# Reshaping a nanobody against an anti-sigma factor antagonist

The target was an anti-sigma factor antagonist from Alphaproteobacteria, possibly a single domain of the full protein. The binder was a 121-residue nanobody.

Target sequence: MELHESTQDGVTIIAPKGNINRATSPELQARLGPMVEEGRSVVVDLSEAATVSSAGLRVMFIIAKAAGENSKFVLASPNEMVADILNVTGFASLITVKDDVESAISYVNSQ

Starting nanobody: QVQLVESGGGSVQAGGSLRLSCAASGVNLAKATLGWFRQAPGKQREFVAAITFYGGREYYADSVKGRFTITRDNAKNTMYLQMDSLKPEDTAVYYCNADHDVFLFFDVDYWGQGTQVTVSS

Predicted starting complex, target first:
Amino acid sequence: MELHESTQDGVTIIAPKGNINRATSPELQARLGPMVEEGRSVVVDLSEAATVSSAGLRVMFIIAKAAGENSKFVLASPNEMVADILNVTGFASLITVKDDVESAISYVNSQ
Amino acid sequence: QVQLVESGGGSVQAGGSLRLSCAASGVNLAKATLGWFRQAPGKQREFVAAITFYGGREYYADSVKGRFTITRDNAKNTMYLQMDSLKPEDTAVYYCNADHDVFLFFDVDYWGQGTQVTVSS
Repeated sequence: MELHESTQDGVTIIAPKGNINRATSPELQARLGPMVEEGRSVVVDLSEAATVSSAGLRVMFIIAKAAGENSKFVLASPNEMVADILNVTGFASLITVKDDVESAISYVNSQ
Repeated sequence: QVQLVESGGGSVQAGGSLRLSCAASGVNLAKATLGWFRQAPGKQREFVAAITFYGGREYYADSVKGRFTITRDNAKNTMYLQMDSLKPEDTAVYYCNADHDVFLFFDVDYWGQGTQVTVSS
């Protein structure tokens, strides 16, 4: 799975490209898990994530639980379908979701 | 135990139509978000269309919007992809997908074996 990493205003941004599902989400967990366990805050830029399956959502929930109160784990820029799934499943009440990366960075840095 | 079986693939000239079917057993498609994906040789599997379990909203990749239609027949536990105005760029193996219940922490993605679609000019 293609994962682009960048830093903006001191915040780590991970941008997966393509489908986040059972086959691809283990790599996402392996990349993000250690970061949040170290206390780093992470924004996941979903702008190039075409789909997110239930397996993908489970991995993101696991990472969010690992972040706990020690760091912030924020999703940003979901497409219309992914945003609909996040809302319908109630997932957006469990993990912070922002409309764009800039809002996600502001959220991380305001805390 | 879950099985998804695609059918309806084949060869067609550009501008033609095909209808793909995905028959399911061991899973109730009415309770799943359903999708069609395709993979051309040497490329990654790409999203084509989806229909959500909630509200039955339909989503399409820009490259197929207006030409393809996803539908579901819950009585037959079968999903369809009507493909009209086919182009050579639509040539790929097409896979159906079912994603069932977000908060089950086990195997939640189901895939078919794929059906070949070939569009010649």

The target's site combined polar loop residues, including N19, R22 and S53, with helices bearing S54, basic R58, acidic E80 and D84, and hydrophobic residues such as M81, I85 and V88. Numbering runs sequentially along each chain and follows no antibody scheme.

All structures and rankings came from computer prediction, and none was measured. Each set of replacements was made on the best nanobody so far, called the working design, and compared with it.

## 1. F53→D + D109→T

In the binder's CDR3 loop, D109 lay against target R22 and hydrogen-bonded to its backbone and to S53. F53, in CDR2, had no steady partner. The design ranked lower and had no reliable pose. Threonine may have been too short to keep those bonds, though either replacement could have been responsible.

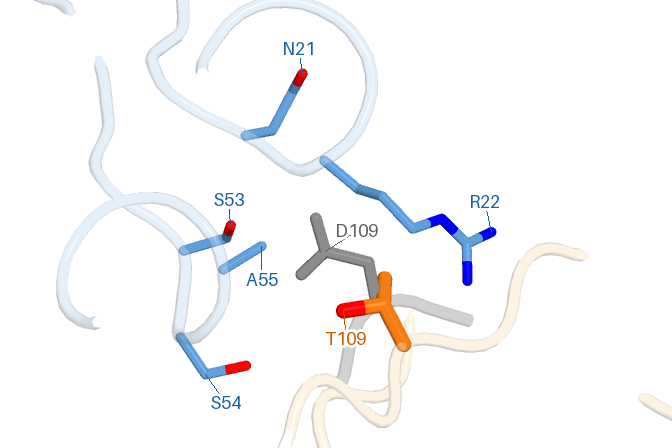
D109→T near target R22 and S53, with the old side chain gray, the new one orange and target residues blue. These views use one predicted model apiece and draw its polar contacts as dashes; the description keeps to bonds found in a majority of the models.

## 2. D109→S

The same aspartate, partner to target R22 and S53, was now replaced alone. Serine ranked lower, and the binder could not be placed with confidence. A small hydroxyl group probably lacked the reach or negative charge suited to this arginine-bearing loop.

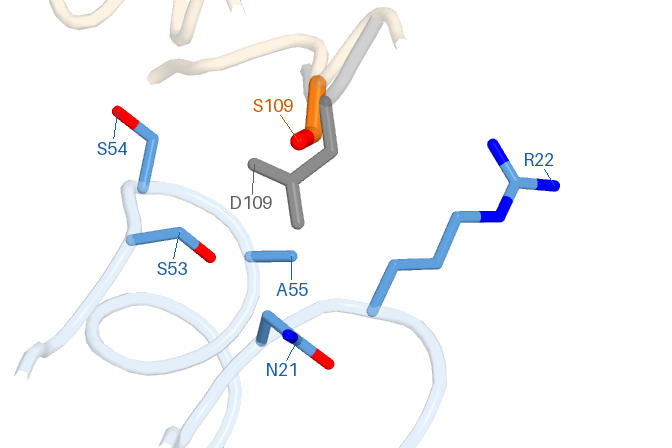
D109→S near target R22 and S53, overlaid on the earlier pose.

## 3. G55→I + D109→E

G55 in CDR2 had no consistent contact, while D109 held target R22 and S53. This pair ranked far higher and became the working design.

E109 kept the hydrogen bonds and also rested against target N21, while I55 grazed target D84 and V88. Glutamate offers aspartate's charge with more reach, which may have suited the loop, but its share of the gain could not be separated from isoleucine's.

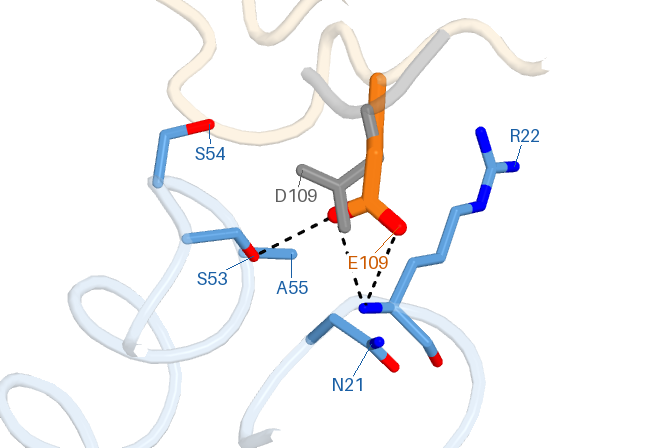
D109→E beside target N21, R22 and S53.

## 4. D99→F

D99 in CDR3 sat against target S53 and S54, hydrogen-bonding to both the backbone and side chain of S54. With phenylalanine, the design ranked far lower. No trustworthy pose emerged, but the ring cannot make those bonds and was probably too bulky for this polar spot.

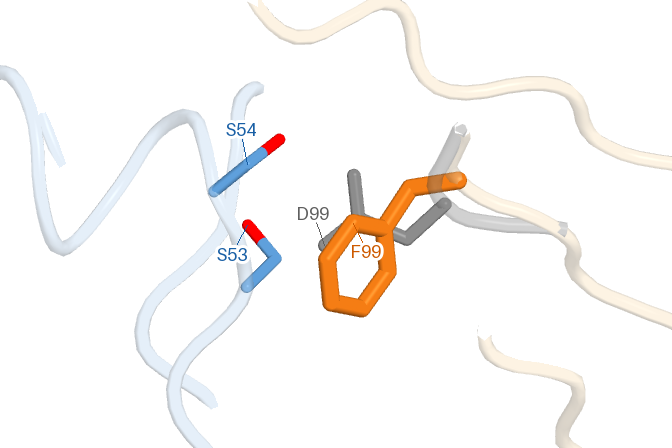
D99→F beside target S53 and S54, overlaid on the earlier pose.

## 5. Y54→M + Y59→V

Both tyrosines belonged to CDR2. Y54 leaned on target V88, while Y59 lay against E80 and M81 and hydrogen-bonded to D84. The result ranked far lower, with its placement uncertain. Valine lacks tyrosine's broad ring and hydroxyl, a plausible cost, although methionine may have contributed.

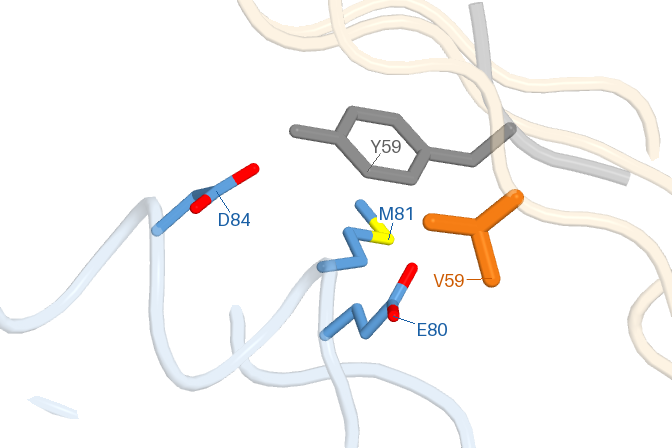
Y59→V beside target E80, M81 and D84.

## 6. Y59→I + D99→G + F106→T + E109→Y

Binder Y59, D99 and E109 hydrogen-bonded to target D84, S54 and the R22/S53 pair, respectively. F106 in CDR3 rested on target R58. Together the replacements ranked far lower and gave no dependable pose. Removing several polar anchors at once was the likely cause.

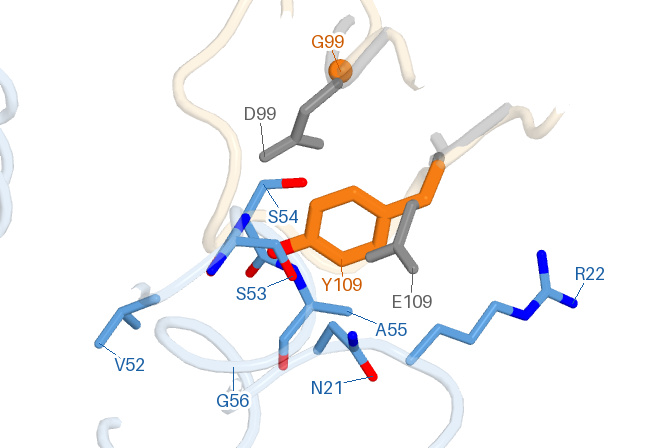
E109→Y and D99→G near target R22, S53 and S54, overlaid on the earlier pose.

## 7. Y54→A + F106→P

The binder's Y54 ring lay on target V88, and its F106 ring on R58. The ranking stayed about level, so the working design was retained.

A54 and P106 only brushed those partners, but binder I55 settled against V88 and binder F103 against target F91. Either the rings mattered little or the new contacts made up for them.

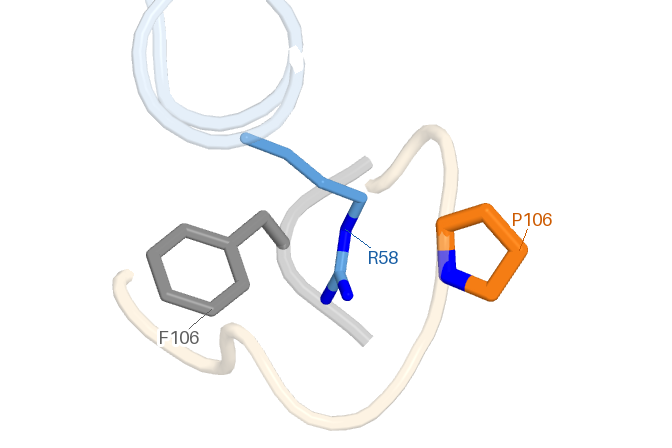
F106→P beside target R58, with the old binder overlaid on the new pose.

## 8. D99→K + F106→W

Within CDR3, D99 bonded to target S54 and F106 contacted R58. This design ranked far lower, without a credible pose. Lysine reverses the charge and cannot accept hydrogen bonds as aspartate does, which probably hurt. The larger tryptophan could also have interfered.

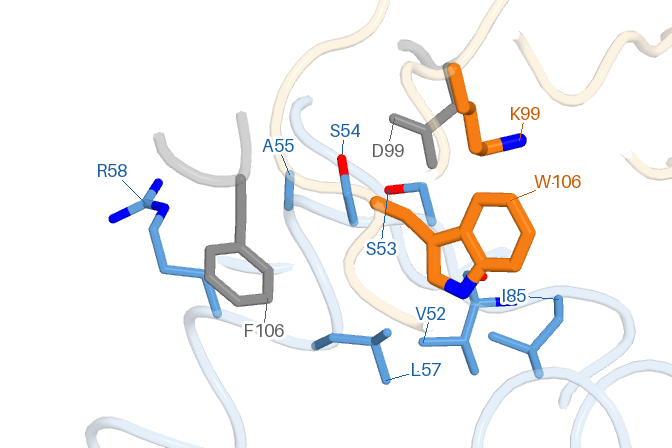
F106→W and D99→K near target S53, S54 and R58, overlaid on the earlier pose.

## 9. R57→K

R57 in CDR2 formed salt bridges with target E80 and D84. Lysine ranked higher and was carried forward.

K57 kept both bridges, and nearby binder I55 gained closer contact with target V88. Since the charge was unchanged, the slimmer side chain may simply have let CDR2 fit the helix better.

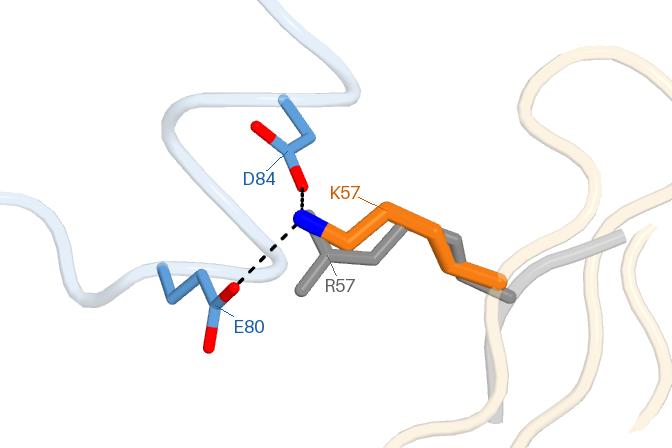
R57→K beside target E80 and D84.

## 10. Y59→I + F105→Q

Binder Y59 spanned target E80, M81 and D84, whereas F105 in CDR3 only skimmed R58. The pair ranked far lower and left the pose unresolved. Losing tyrosine's more extensive contacts, including its bond to D84, seemed the likelier explanation.

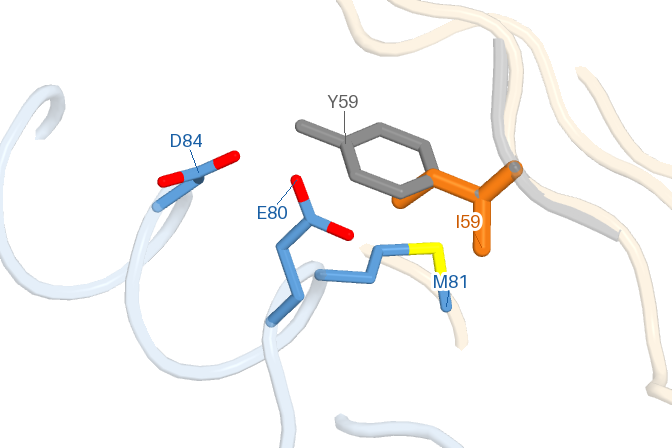
Y59→I near target E80, M81 and D84, overlaid on the earlier pose.

## 11. I55→P + K57→E + Y59→L + D99→G

Binder I55 touched target D84, I85 and V88, and K57 bridged E80 and D84. Y59 and D99 hydrogen-bonded to target D84 and S54, respectively. The combination ranked far lower, with no reliable placement. Glutamate would be expected to repel the acidic helix, but any of these replacements could have hurt.

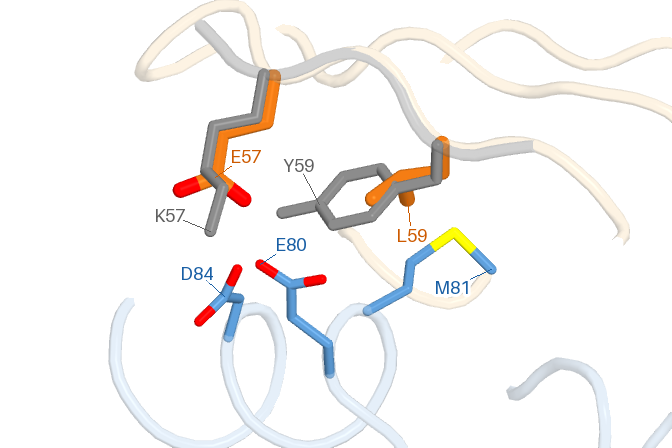
Y59→L and K57→E near target E80, M81 and D84, overlaid on the earlier pose.

## 12. I55→T + Y59→R

In CDR2, I55 met target D84, I85 and V88, and Y59 met E80, M81 and D84. Replacing both sent the ranking far lower, and no convincing pose was found. Despite the nearby acids, positive charge apparently could not make up for the lost ring and hydrophobic surface.

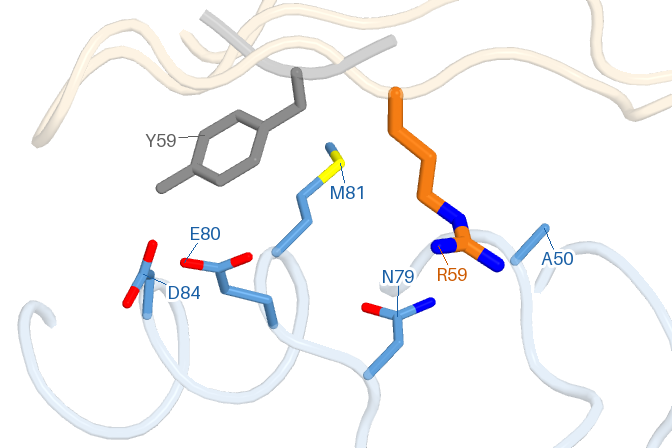
Y59→R near target E80, M81 and D84.

## 13. T52→L + F105→R

T52 in CDR2 lacked a steady contact, and F105 lightly touched target R58. The new sequence ranked higher and took over as the working design.

L52 nestled against target D84 and I85, R105 still only grazed R58, and binder L104 gained contact with target F61. Leucine plausibly filled unused space beside the helix, though neither replacement was tested alone.

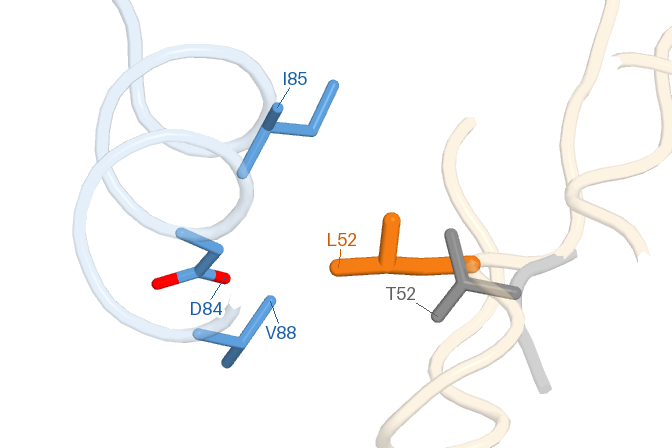
T52→L beside target D84, I85 and V88.

## 14. Y54→E + I55→T + D99→S + L104→I

Binder Y54 lay on target V88 and T89, and I55 brushed D84 and V88. In CDR3, D99 bonded to target S54 and L104 met F61. This set ranked far lower.

E54 still contacted V88, T55 grazed it, and I104 only skimmed target S54. S99 had no steady partner. Elsewhere, binder E109 lost its hold on R22, and framework F37 lost target N19. Serine may have been unable to anchor CDR3, loosening neighboring contacts, though the other replacements could share the blame.

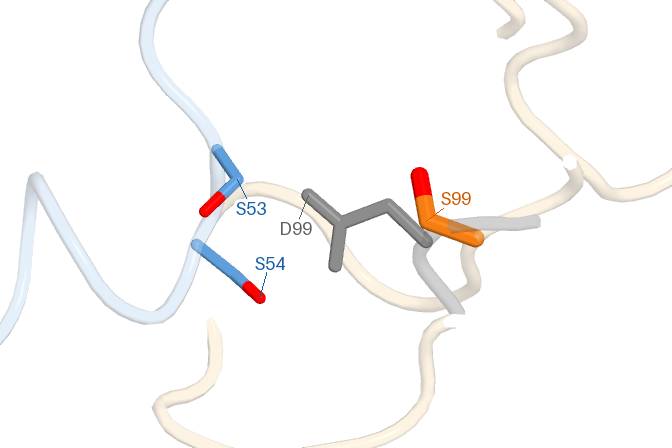
D99→S beside target S53 and S54.

## 15. Y59→L + L104→F

Binder Y59 covered target E80, M81 and D84, while L104 rested on F61. The design ranked far lower and could not be confidently positioned. Leucine cannot reproduce tyrosine's hydrogen bond, and phenylalanine may also have crowded F61.

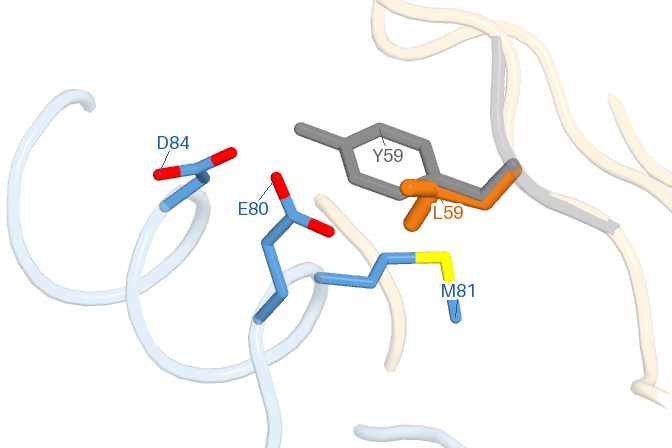
Y59→L near target E80, M81 and D84, overlaid on the earlier pose.

## 16. A32→S + Y54→A + D101→L + F106→P

Neither A32 in CDR1 nor, by now, F106 had a steady contact. Y54 lay on target V88 and T89, and D101 in CDR3 grazed S54. The combination ranked higher and was kept.

S32 remained without a partner, and A54 contacted V88. L101 brushed target I85 and T89, and P106 brushed R58. Trading a charge for leucine near hydrophobic surface may have helped, but these light contacts did not clearly explain the gain.

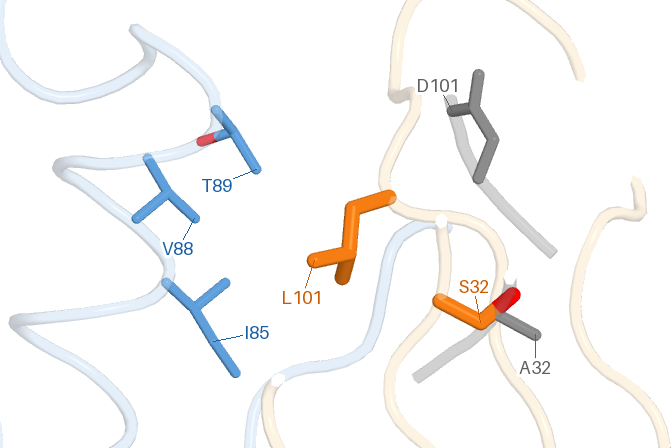
D101→L and A32→S, with target I85, V88 and T89.

## The final design

Design 16 was the best overall and ranked far higher than the start, with a confidently predicted interface. It carried A32→S + T52→L + Y54→A + G55→I + R57→K + D101→L + F105→R + F106→P + D109→E.

Final nanobody: QVQLVESGGGSVQAGGSLRLSCAASGVNLAKSTLGWFRQAPGKQREFVAAILFAIGKEYYADSVKGRFTITRDNAKNTMYLQMDSLKPEDTAVYYCNADHLVFLRPDVEYWGQGTQVTVSS

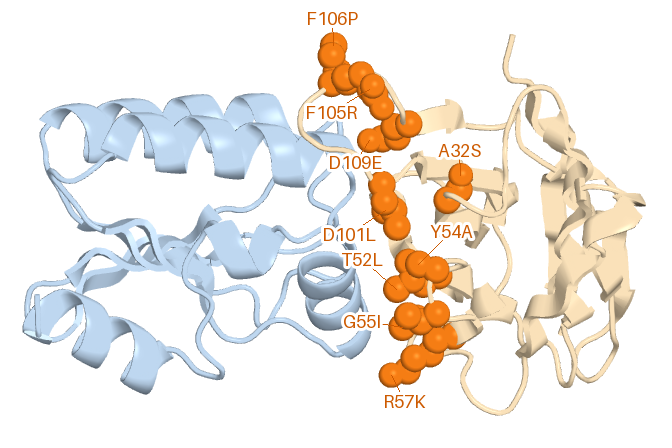
The final complex, with the target pale blue, the binder pale orange and side chains that differ from the start as orange spheres.

## What this target wants from a binder

On the polar side of the site, the predictions favored acidic CDR3 residues: D99 hydrogen-bonding to target S54, and E109 to R22 and S53. Along the target's E80–V88 stretch, they favored lysine at binder position 57 for salt bridges and tyrosine at 59 for its ring and hydroxyl. Hydrophobic L52 and I55 also sat there, each introduced as part of a higher-ranking pair.

Other binder contacts were never tested by replacement. F103 lay among target L57, F61, F91 and L94, the backbones of F103 and L104 bonded to R58, and D107 formed a salt bridge with R22. Framework F37, R45 and F47 covered target N19, T51 and M81.

Binder positions 54, 105 and 106 did not appear to need aromatic rings. The predictions argued against a small neutral residue at 109 and against replacing D99 or Y59. Every design lacking either ranked far lower, although Y59 was only ever replaced alongside other residues.